# Designing a minibinder for a DUF6916 domain-containing protein

Target, from a Burkholderiales bacterium: MELDHIRAEDFEAHLGKGLELRAATTALELELVALHRLPAHGMRAQPPFSLTLRGGRDVVLGQGMVVLAHPALGPLEVFLVPIGPDARGMRYEITFN

Starting binder: SRELQWAKRAVGSMASALKEYREVRARIAAGDGGDRAEDRRELRKLDNELFALSRNYRIAARYDPEYASNPELREAYDFATQ

Structure prediction before any mutation:
């Protein structure tokens, strides 16, 4: 329910800024580096989108469910996928479908 | 490419994600007086997970024929995208 109402616009003010993510035993801040709107193909009330986040060069968070602590929306339980490093560090993707 | 290698890693759990989805679905179908709201919430989480993995499957399958022809991954992809 709550995730279906979250919009890409809820993250736009956080581009270039840190967002806290929490796994079972790890909490760290990742930089929100990109926001991608995705083609609609489901019955989601709000358009689907994905976030790309960046952390340090080492993979610290593995693939799986994590909590994103959104400053305005509160804790969001989301699925995190490590998608590989770039020149600045390890990248992760979160998809809101 | 490095993106390809990470996409291949991501889809490694795709078959088990489908299995878990089917197990929750079977529990709902068989359940009597169970917590159906929580089970439906879990199905929505698994559906989103399968969608995210299906995006990584497209990357892996586009560039690696081994993944394109893998029957377990194809089954999970077809399920996730129907």
């Amino acid at each position: 329910m709550e995730l279906d109402h979250i919009r890409a616009e809820d993250f736009e003010a956080h581009l270039g800024k840190g967002l806290e993510l929490r796994a079972a035993t790890t909490a760290l801040e990742l930089e929100l580096v990109a926001l991608h709107r995705l083609p609609a193909h489901g019955m989601r009330a709000q358009p689907p989108f994905s976030l790309t986040l960046r952390g340090g060069r080492d993979v610290v968070l593995g693939q799986g469910m994590v909590v994103l602590a959104h400053p305005a929306l509160g804790p969001l339980e989301v699925f995190l996928v490590p998608i590989g490093p770039d020149a600045r560090g390890m990248r992760y993707e979160i998809t809101f479908n | 490419s490095r993106e390809l290698q990470w996409a291949k890693r991501a889809v490694g759990s795709m078959a088990s994600a489908l299995k878990e989805y089917r197990e929750v679905r079977a529990r709902i179908a068989a359940g009597d007086g169970g917590d159906r709201a929580e089970d439906r919430r879990e199905l929505r989480k698994l559906d989103n997970e399968l969608f995210a993995l299906s995006r990584n499957y497209r990357i892996a399958a586009r560039y690696d024929p081994e993944y394109a022809s893998n029957p377990e991954l194809r089954e999970a992809y077809d399920f996730a995208t129907q």

All structures and binding effects here are computed predictions, not laboratory measurements.

## Variant 1

The binder's W6 lies against target V59, P82 through P85 and M90, and its E49 against target F79. With W to R at position 6 and E to W at position 49, is the binder predicted to hold on as well as before?

No, far less well, and it cannot be placed reliably. A charge on a largely nonpolar patch may be costly, or W49 may be too bulky. The starting design remains the reference, the best so far.

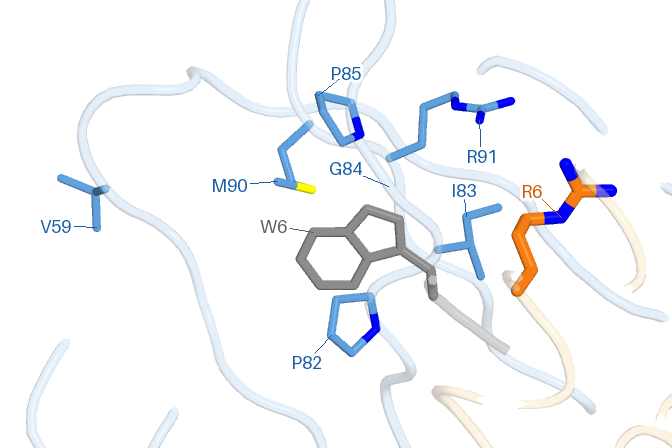
W to R at position 6 near target V59, P82 and M90, with the old side chain gray, the new one orange and target residues blue. In every panel, a dashed line is a polar contact in that particular model; a bond that most other predictions lack is treated as absent in the text.

## Variant 2

Binder E49 touches target F79, A52 grazes F79 and T95, and R55 forms a salt bridge with E93. Do E to A at position 49, A to I at position 52 and R to A at position 55 hurt predicted binding?

Yes, badly. The variant finds no dependable placement and is dropped. Removing the salt bridge or crowding position 52 could contribute, but neither is tested alone.

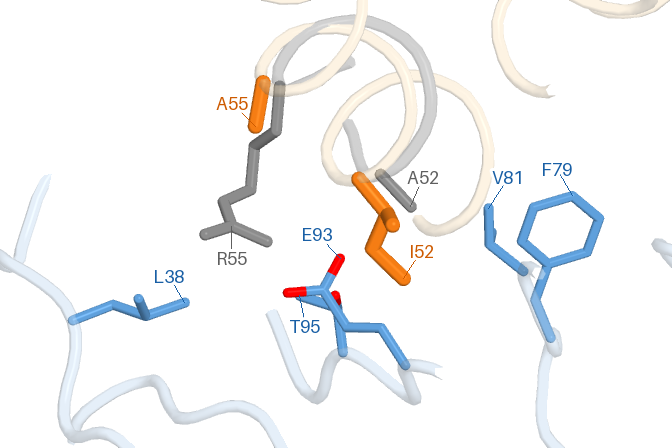
A to I at position 52 and R to A at position 55, overlaid on the reference pose near target F79, E93 and T95.

## Variant 3

Binder R2 rests on target P85, while E49 and L53 meet target F79. Suppose someone swaps in R to W at position 2, E to V at position 49 and L to S at position 53. Is that a predicted upgrade?

No, a steep downgrade, with an uncertain pose. Shorter side chains, including a polar serine, may cover F79 poorly. The reference stands.

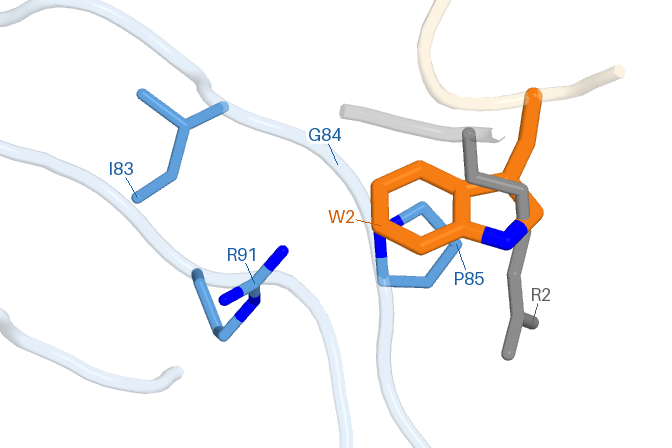
R to W at position 2 near target I83, P85 and R91.

## Variant 4

A10, in the binder's first helix, hydrogen-bonds to target Q63 through its backbone. Gain, loss or no change from A to S at position 10?

A predicted gain, making this the new reference. Serine keeps the backbone bond and adds another to Q63, so its small hydroxyl probably explains the benefit. Binder L53 also reaches target V81, and binder R44 bonds to the backbone of target N97, though near the target's own, like-charged R44. Meanwhile binder S13 releases Q63, and binder W6 leaves P85.

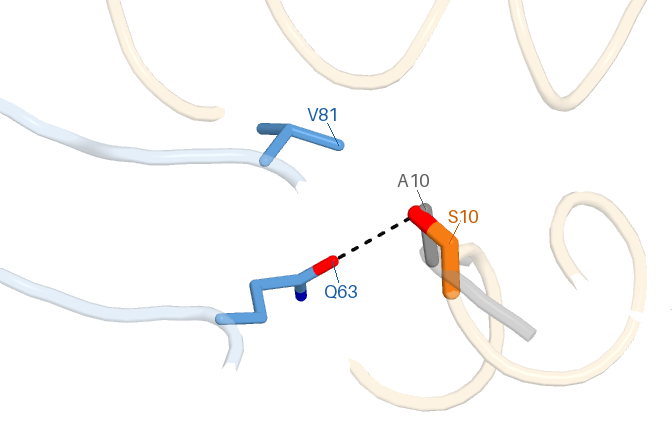
A to S at position 10 beside target Q63 and V81.

## Variant 5

In the second helix, binder R44 pairs with target D4 and bonds to N97, while binder F51 sits against target L38, T95 and N97. With R to L at position 44 and F to Y at position 51, is the modelled hold as good as before?

No, it is much weaker, so both are discarded. Y51 keeps the same neighbors, but L44 touches D4 without a salt bridge, and binder S10 loses its added bond to Q63. New salt bridges from binder R40 to target E2 and D4 apparently do not compensate. Either mutation could be responsible.

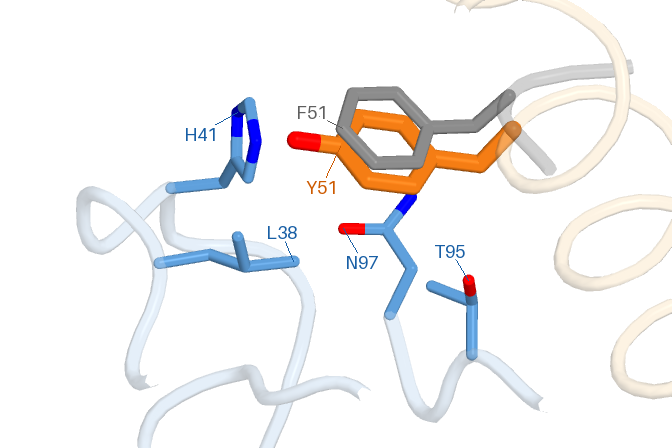
F to Y at position 51 among target L38, T95 and N97.

## Variant 6

Binder W6 covers target V59, P82, G84 and M90, while binder R36 has no lasting target contact. Do W to Y at position 6 and R to V at position 36 hurt predicted binding?

No, it is essentially unchanged, and the reference stays. Y6 trades V59 for P85, suggesting that either ring suits this proline-rich patch. V36 makes no steady contact either.

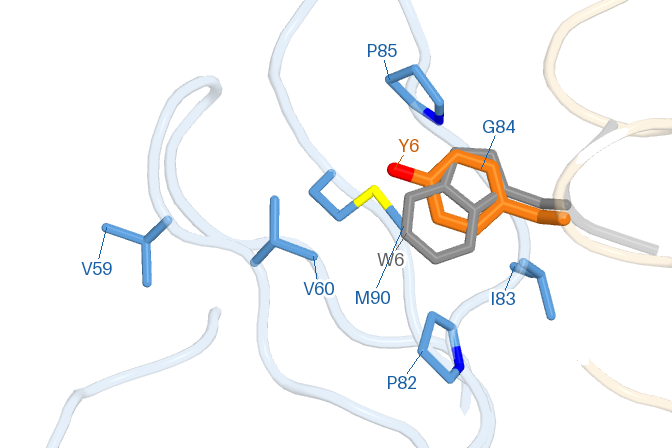
W to Y at position 6 against target V59, P82, P85 and M90.

## Variant 7

Binder W6 still covers that patch, N56 only brushes target V81 through I83, and R62 makes no consistent contact. Suppose we make W to Y at position 6, N to Q at position 56 and R to A at position 62. Is that a predicted upgrade?

Yes, and all three enter the reference. Y6 spans target P82 through P85 and M90, the longer Q56 settles against V81, and A62 stays out of contact. Binder S13 bonds to target Q63 and binder R55 pairs with E93, while binder R44 releases N97 and L53 leaves V81. Since Y6 brought no gain in variant 6, glutamine's reach is a plausible but unisolated cause.

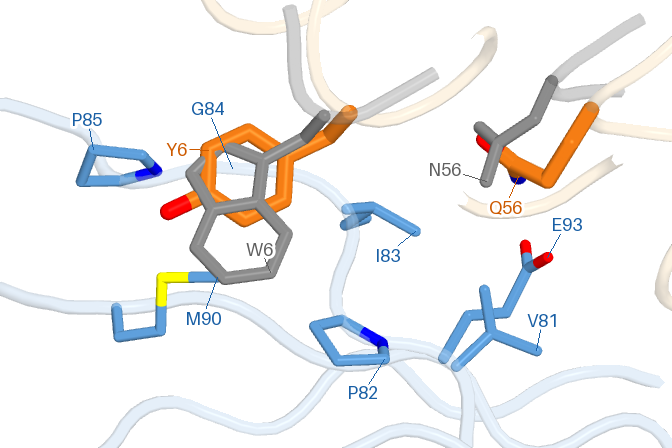
W to Y at position 6 and N to Q at position 56 near target V81, P82 and M90.

## Variant 8

Binder K45 touches target M65 and pairs with E77, and binder F51 meets target L38, T95 and N97. Gain, loss or no change from K to R at position 45 with F to I at position 51?

A large predicted loss, so neither is kept. R45 retains M65 but not the salt bridge, and I51 retains only N97. The branched side chain probably cannot cover what the flat ring does, though both mutations may matter.

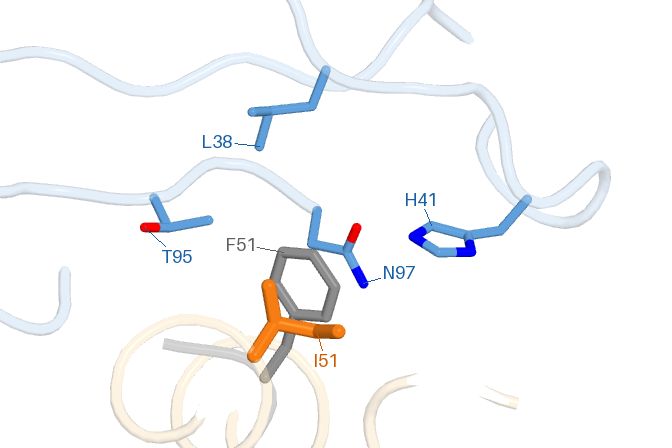
F to I at position 51 near target L38, T95 and N97.

## Variant 9

Binder R2 leans on target P85. With R to L at position 2, is the binder expected to hold on as well as before?

Yes, about equally, and the reference keeps R2. Leucine also touches P85, so this contact probably relies on hydrocarbon rather than charge.

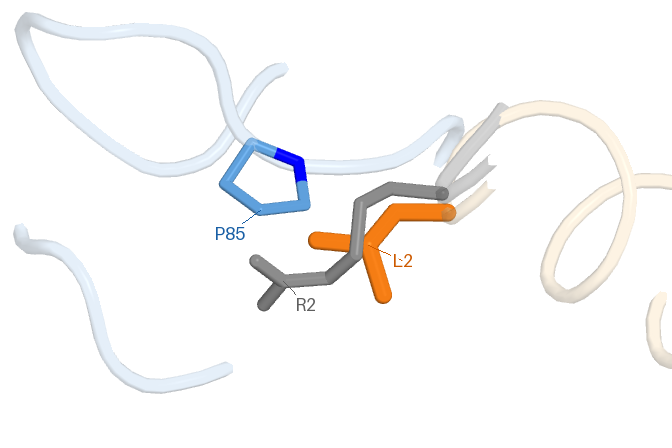
R to L at position 2 beside target P85.

## Variant 10

Binder S10 hydrogen-bonds to target Q63, and binder F51 contacts target L38, T95 and N97. Do S to K at position 10 and F to L at position 51 hurt predicted binding?

Yes, severely, and both are dropped. Without a trustworthy pose, we can only infer that lysine is too long near Q63 or that leucine replaces the ring poorly.

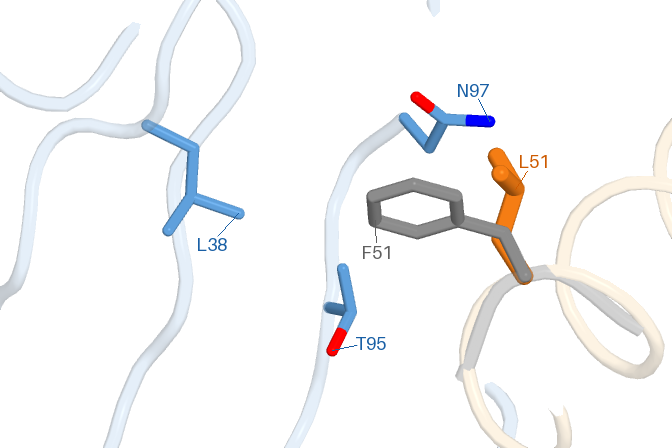
F to L at position 51, overlaid on the reference pose near target L38, T95 and N97.

## Variant 11

Binder R2 touches target P85, and binder S10 bonds to Q63. Suppose someone introduces R to S at position 2 and S to H at position 10. Is that a predicted upgrade?

No, a major downgrade, so the reference holds. S2 still touches P85. H10 loses the backbone bond to Q63, but bonds to Q63 and the P82 backbone by other routes and presses against V81 and P82. These added contacts do not explain the loss, though the larger ring may displace the helix.

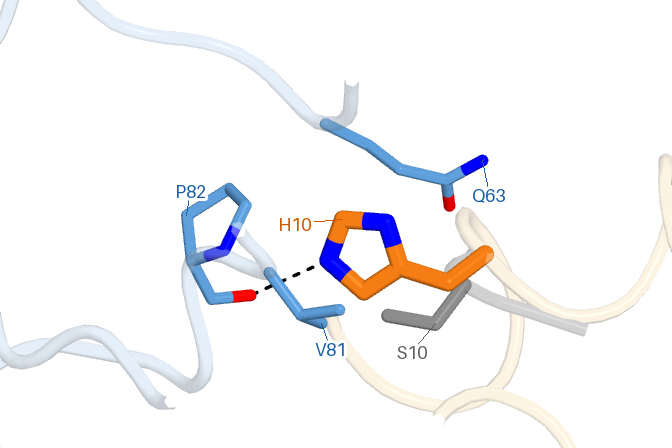
S to H at position 10 among target Q63, V81 and P82.

## Variant 12

Binder L53 lies against target F79. Gain, loss or no change from L to V at position 53?

No real predicted change, and L53 stays. Valine still reaches F79, so a smaller nonpolar side chain seems sufficient.

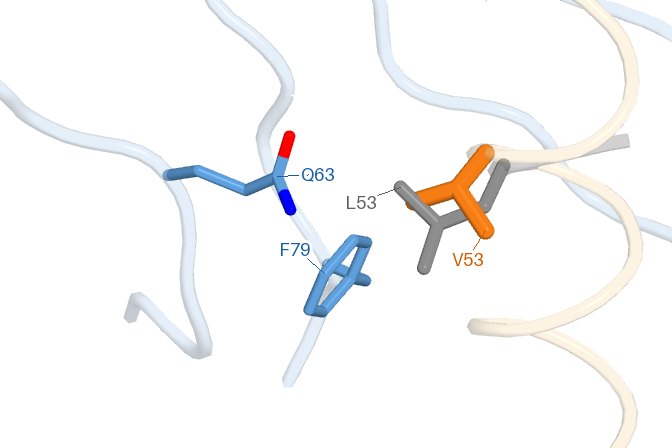
L to V at position 53 near target Q63 and F79.

## Variant 13

Binder S13 hydrogen-bonds to target Q63, and binder E49 lies against target F79. With S to P at position 13 and E to M at position 49, is the modelled hold as good as before?

Yes, and even better, giving a new reference. P13 only skims Q63, while M49 keeps the F79 contact. Binder N48 gains a hydrogen bond to target T95, and binder R44 regains N97, again near target R44. Methionine, long and flexible like glutamate but uncharged, plausibly suits the aromatic ring better, although proline may contribute too.

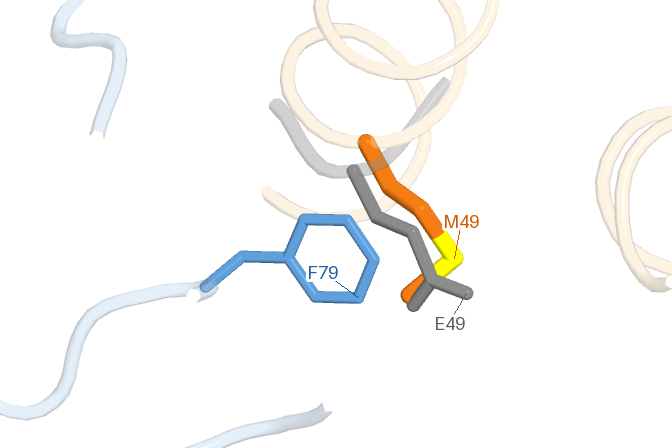
E to M at position 49 against target F79.

## Variant 14

Binder S10 bonds to target Q63, and binder N48 bonds to target T95 and the backbone of T95 and N97. Do S to T at position 10 and N to T at position 48 hurt predicted binding?

Yes, greatly, and neither is kept. T10 touches V81 instead of bonding to Q63, T48 makes only glancing contact with F79 and T95, and binder R44 loses target D4 and N97. Threonine's branch may fit poorly at position 10, and it probably lacks the amide's reach at 48.

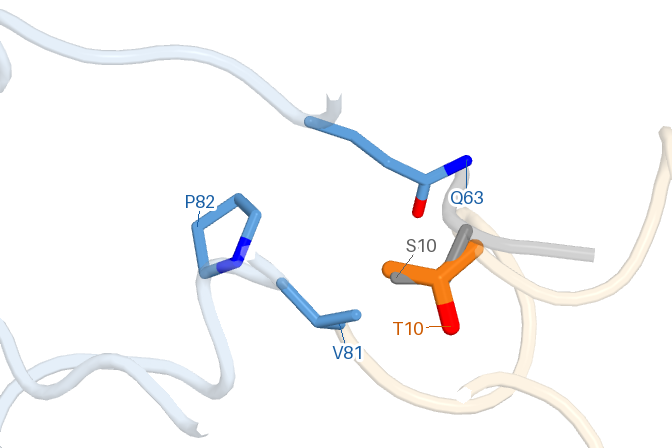
S to T at position 10 near target Q63, V81 and P82.

## Variant 15

Binder E3 grazes target I83 and R91, and binder Y6 covers target V59, P82 through P85 and M90. Suppose we make E to Q at position 3 and Y to A at position 6. Is that a predicted upgrade?

No, more of a wash, leaving the reference unchanged. Q3 stays marginal and A6 touches only I83. The contacts do not explain why losing the ring costs so little, but this patch may contribute less than its size suggests.

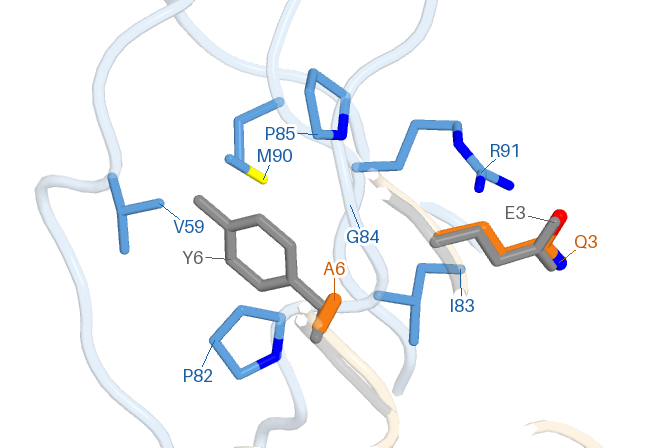
Y to A at position 6 and E to Q at position 3 near target P82, I83 and R91.

## Variant 16

Binder K45 rests on target M65, and binder F51 on target L38, T95 and N97. Gain, loss or no change from K to Y at position 45 with F to L at position 51?

A heavy predicted loss with no reliable pose, so both are discarded. L51 also appears in variant 10, which casts suspicion on it, though bulky Y45 could interfere too.

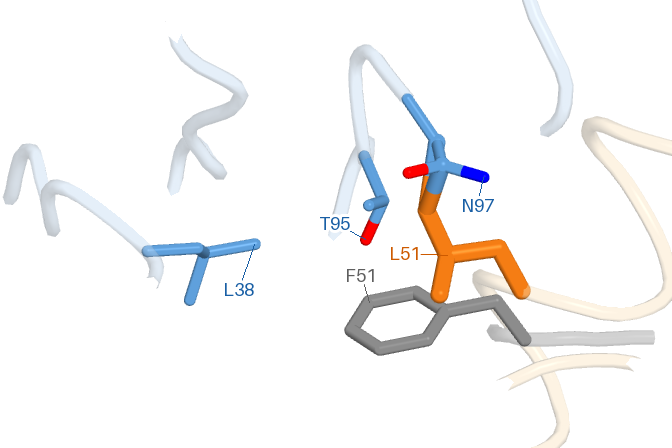
F to L at position 51 beside target L38, T95 and N97.

## Variant 17

Binder N48 hydrogen-bonds to target T95 and N97, and binder Q56 touches target V81. With N to S at position 48 and Q to F at position 56, is the binder predicted to hold on as well as before?

No, far less well, and its placement is unresolved. Serine may be too short to reach the target backbone, or phenylalanine may crowd V81. The reference stands.

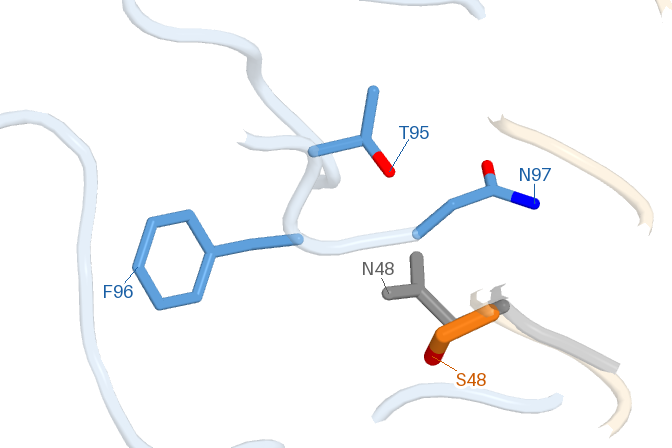
N to S at position 48, overlaid on the reference pose near target T95, F96 and N97.

## The final design and what the target favors

The best design is variant 13: SRELQYAKRSVGPMASALKEYREVRARIAAGDGGDRAEDRRELRKLDNMLFALSRQYRIAAAYDPEYASNPELREAYDFATQ

It carries Y6, S10, P13, M49, Q56 and A62. Its interface is modelled with confidence, and its predicted binding is far better than the starting design's.

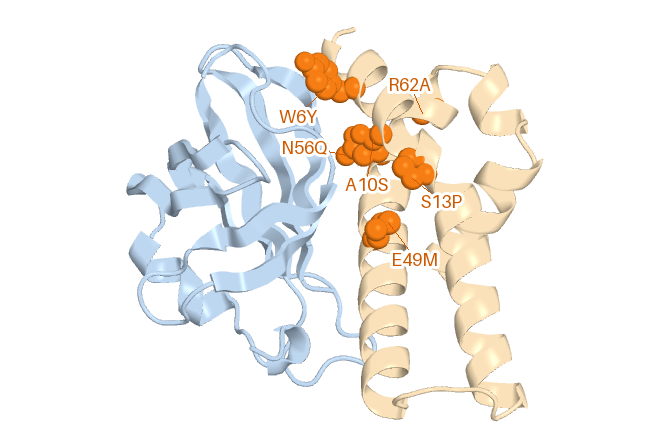
The final complex, with the target pale blue, the binder pale orange and side chains that differ from the start as orange spheres.

The predictions favor a small hydrogen-bonding serine at binder position 10, facing target Q63, the only gain traced to a single mutation. They also favor binder N48 bonding to the target backbone at T95 and N97, with the ring of binder F51 against L38, T95 and N97. Larger residues at 10, shorter ones at 48 and every replacement of F51 accompany large predicted losses, although always alongside another mutation.

Around target F79, the predictions favor nonpolar cover from binder M49, A52 and either leucine or valine at 53, with Q56 reaching target V81. Binder R44 and R55 supply positive partners for target D4 and E93, and K45 meets M65. Variants replacing these charged residues all fare poorly, again with other mutations present.

Binder positions 2 and 6, near target P85, appear more forgiving, accepting leucine at 2 and tyrosine or even alanine at 6. The main things to avoid are crowding position 10, stripping the amide from 48 or the ring from 51, and giving up the salt bridges.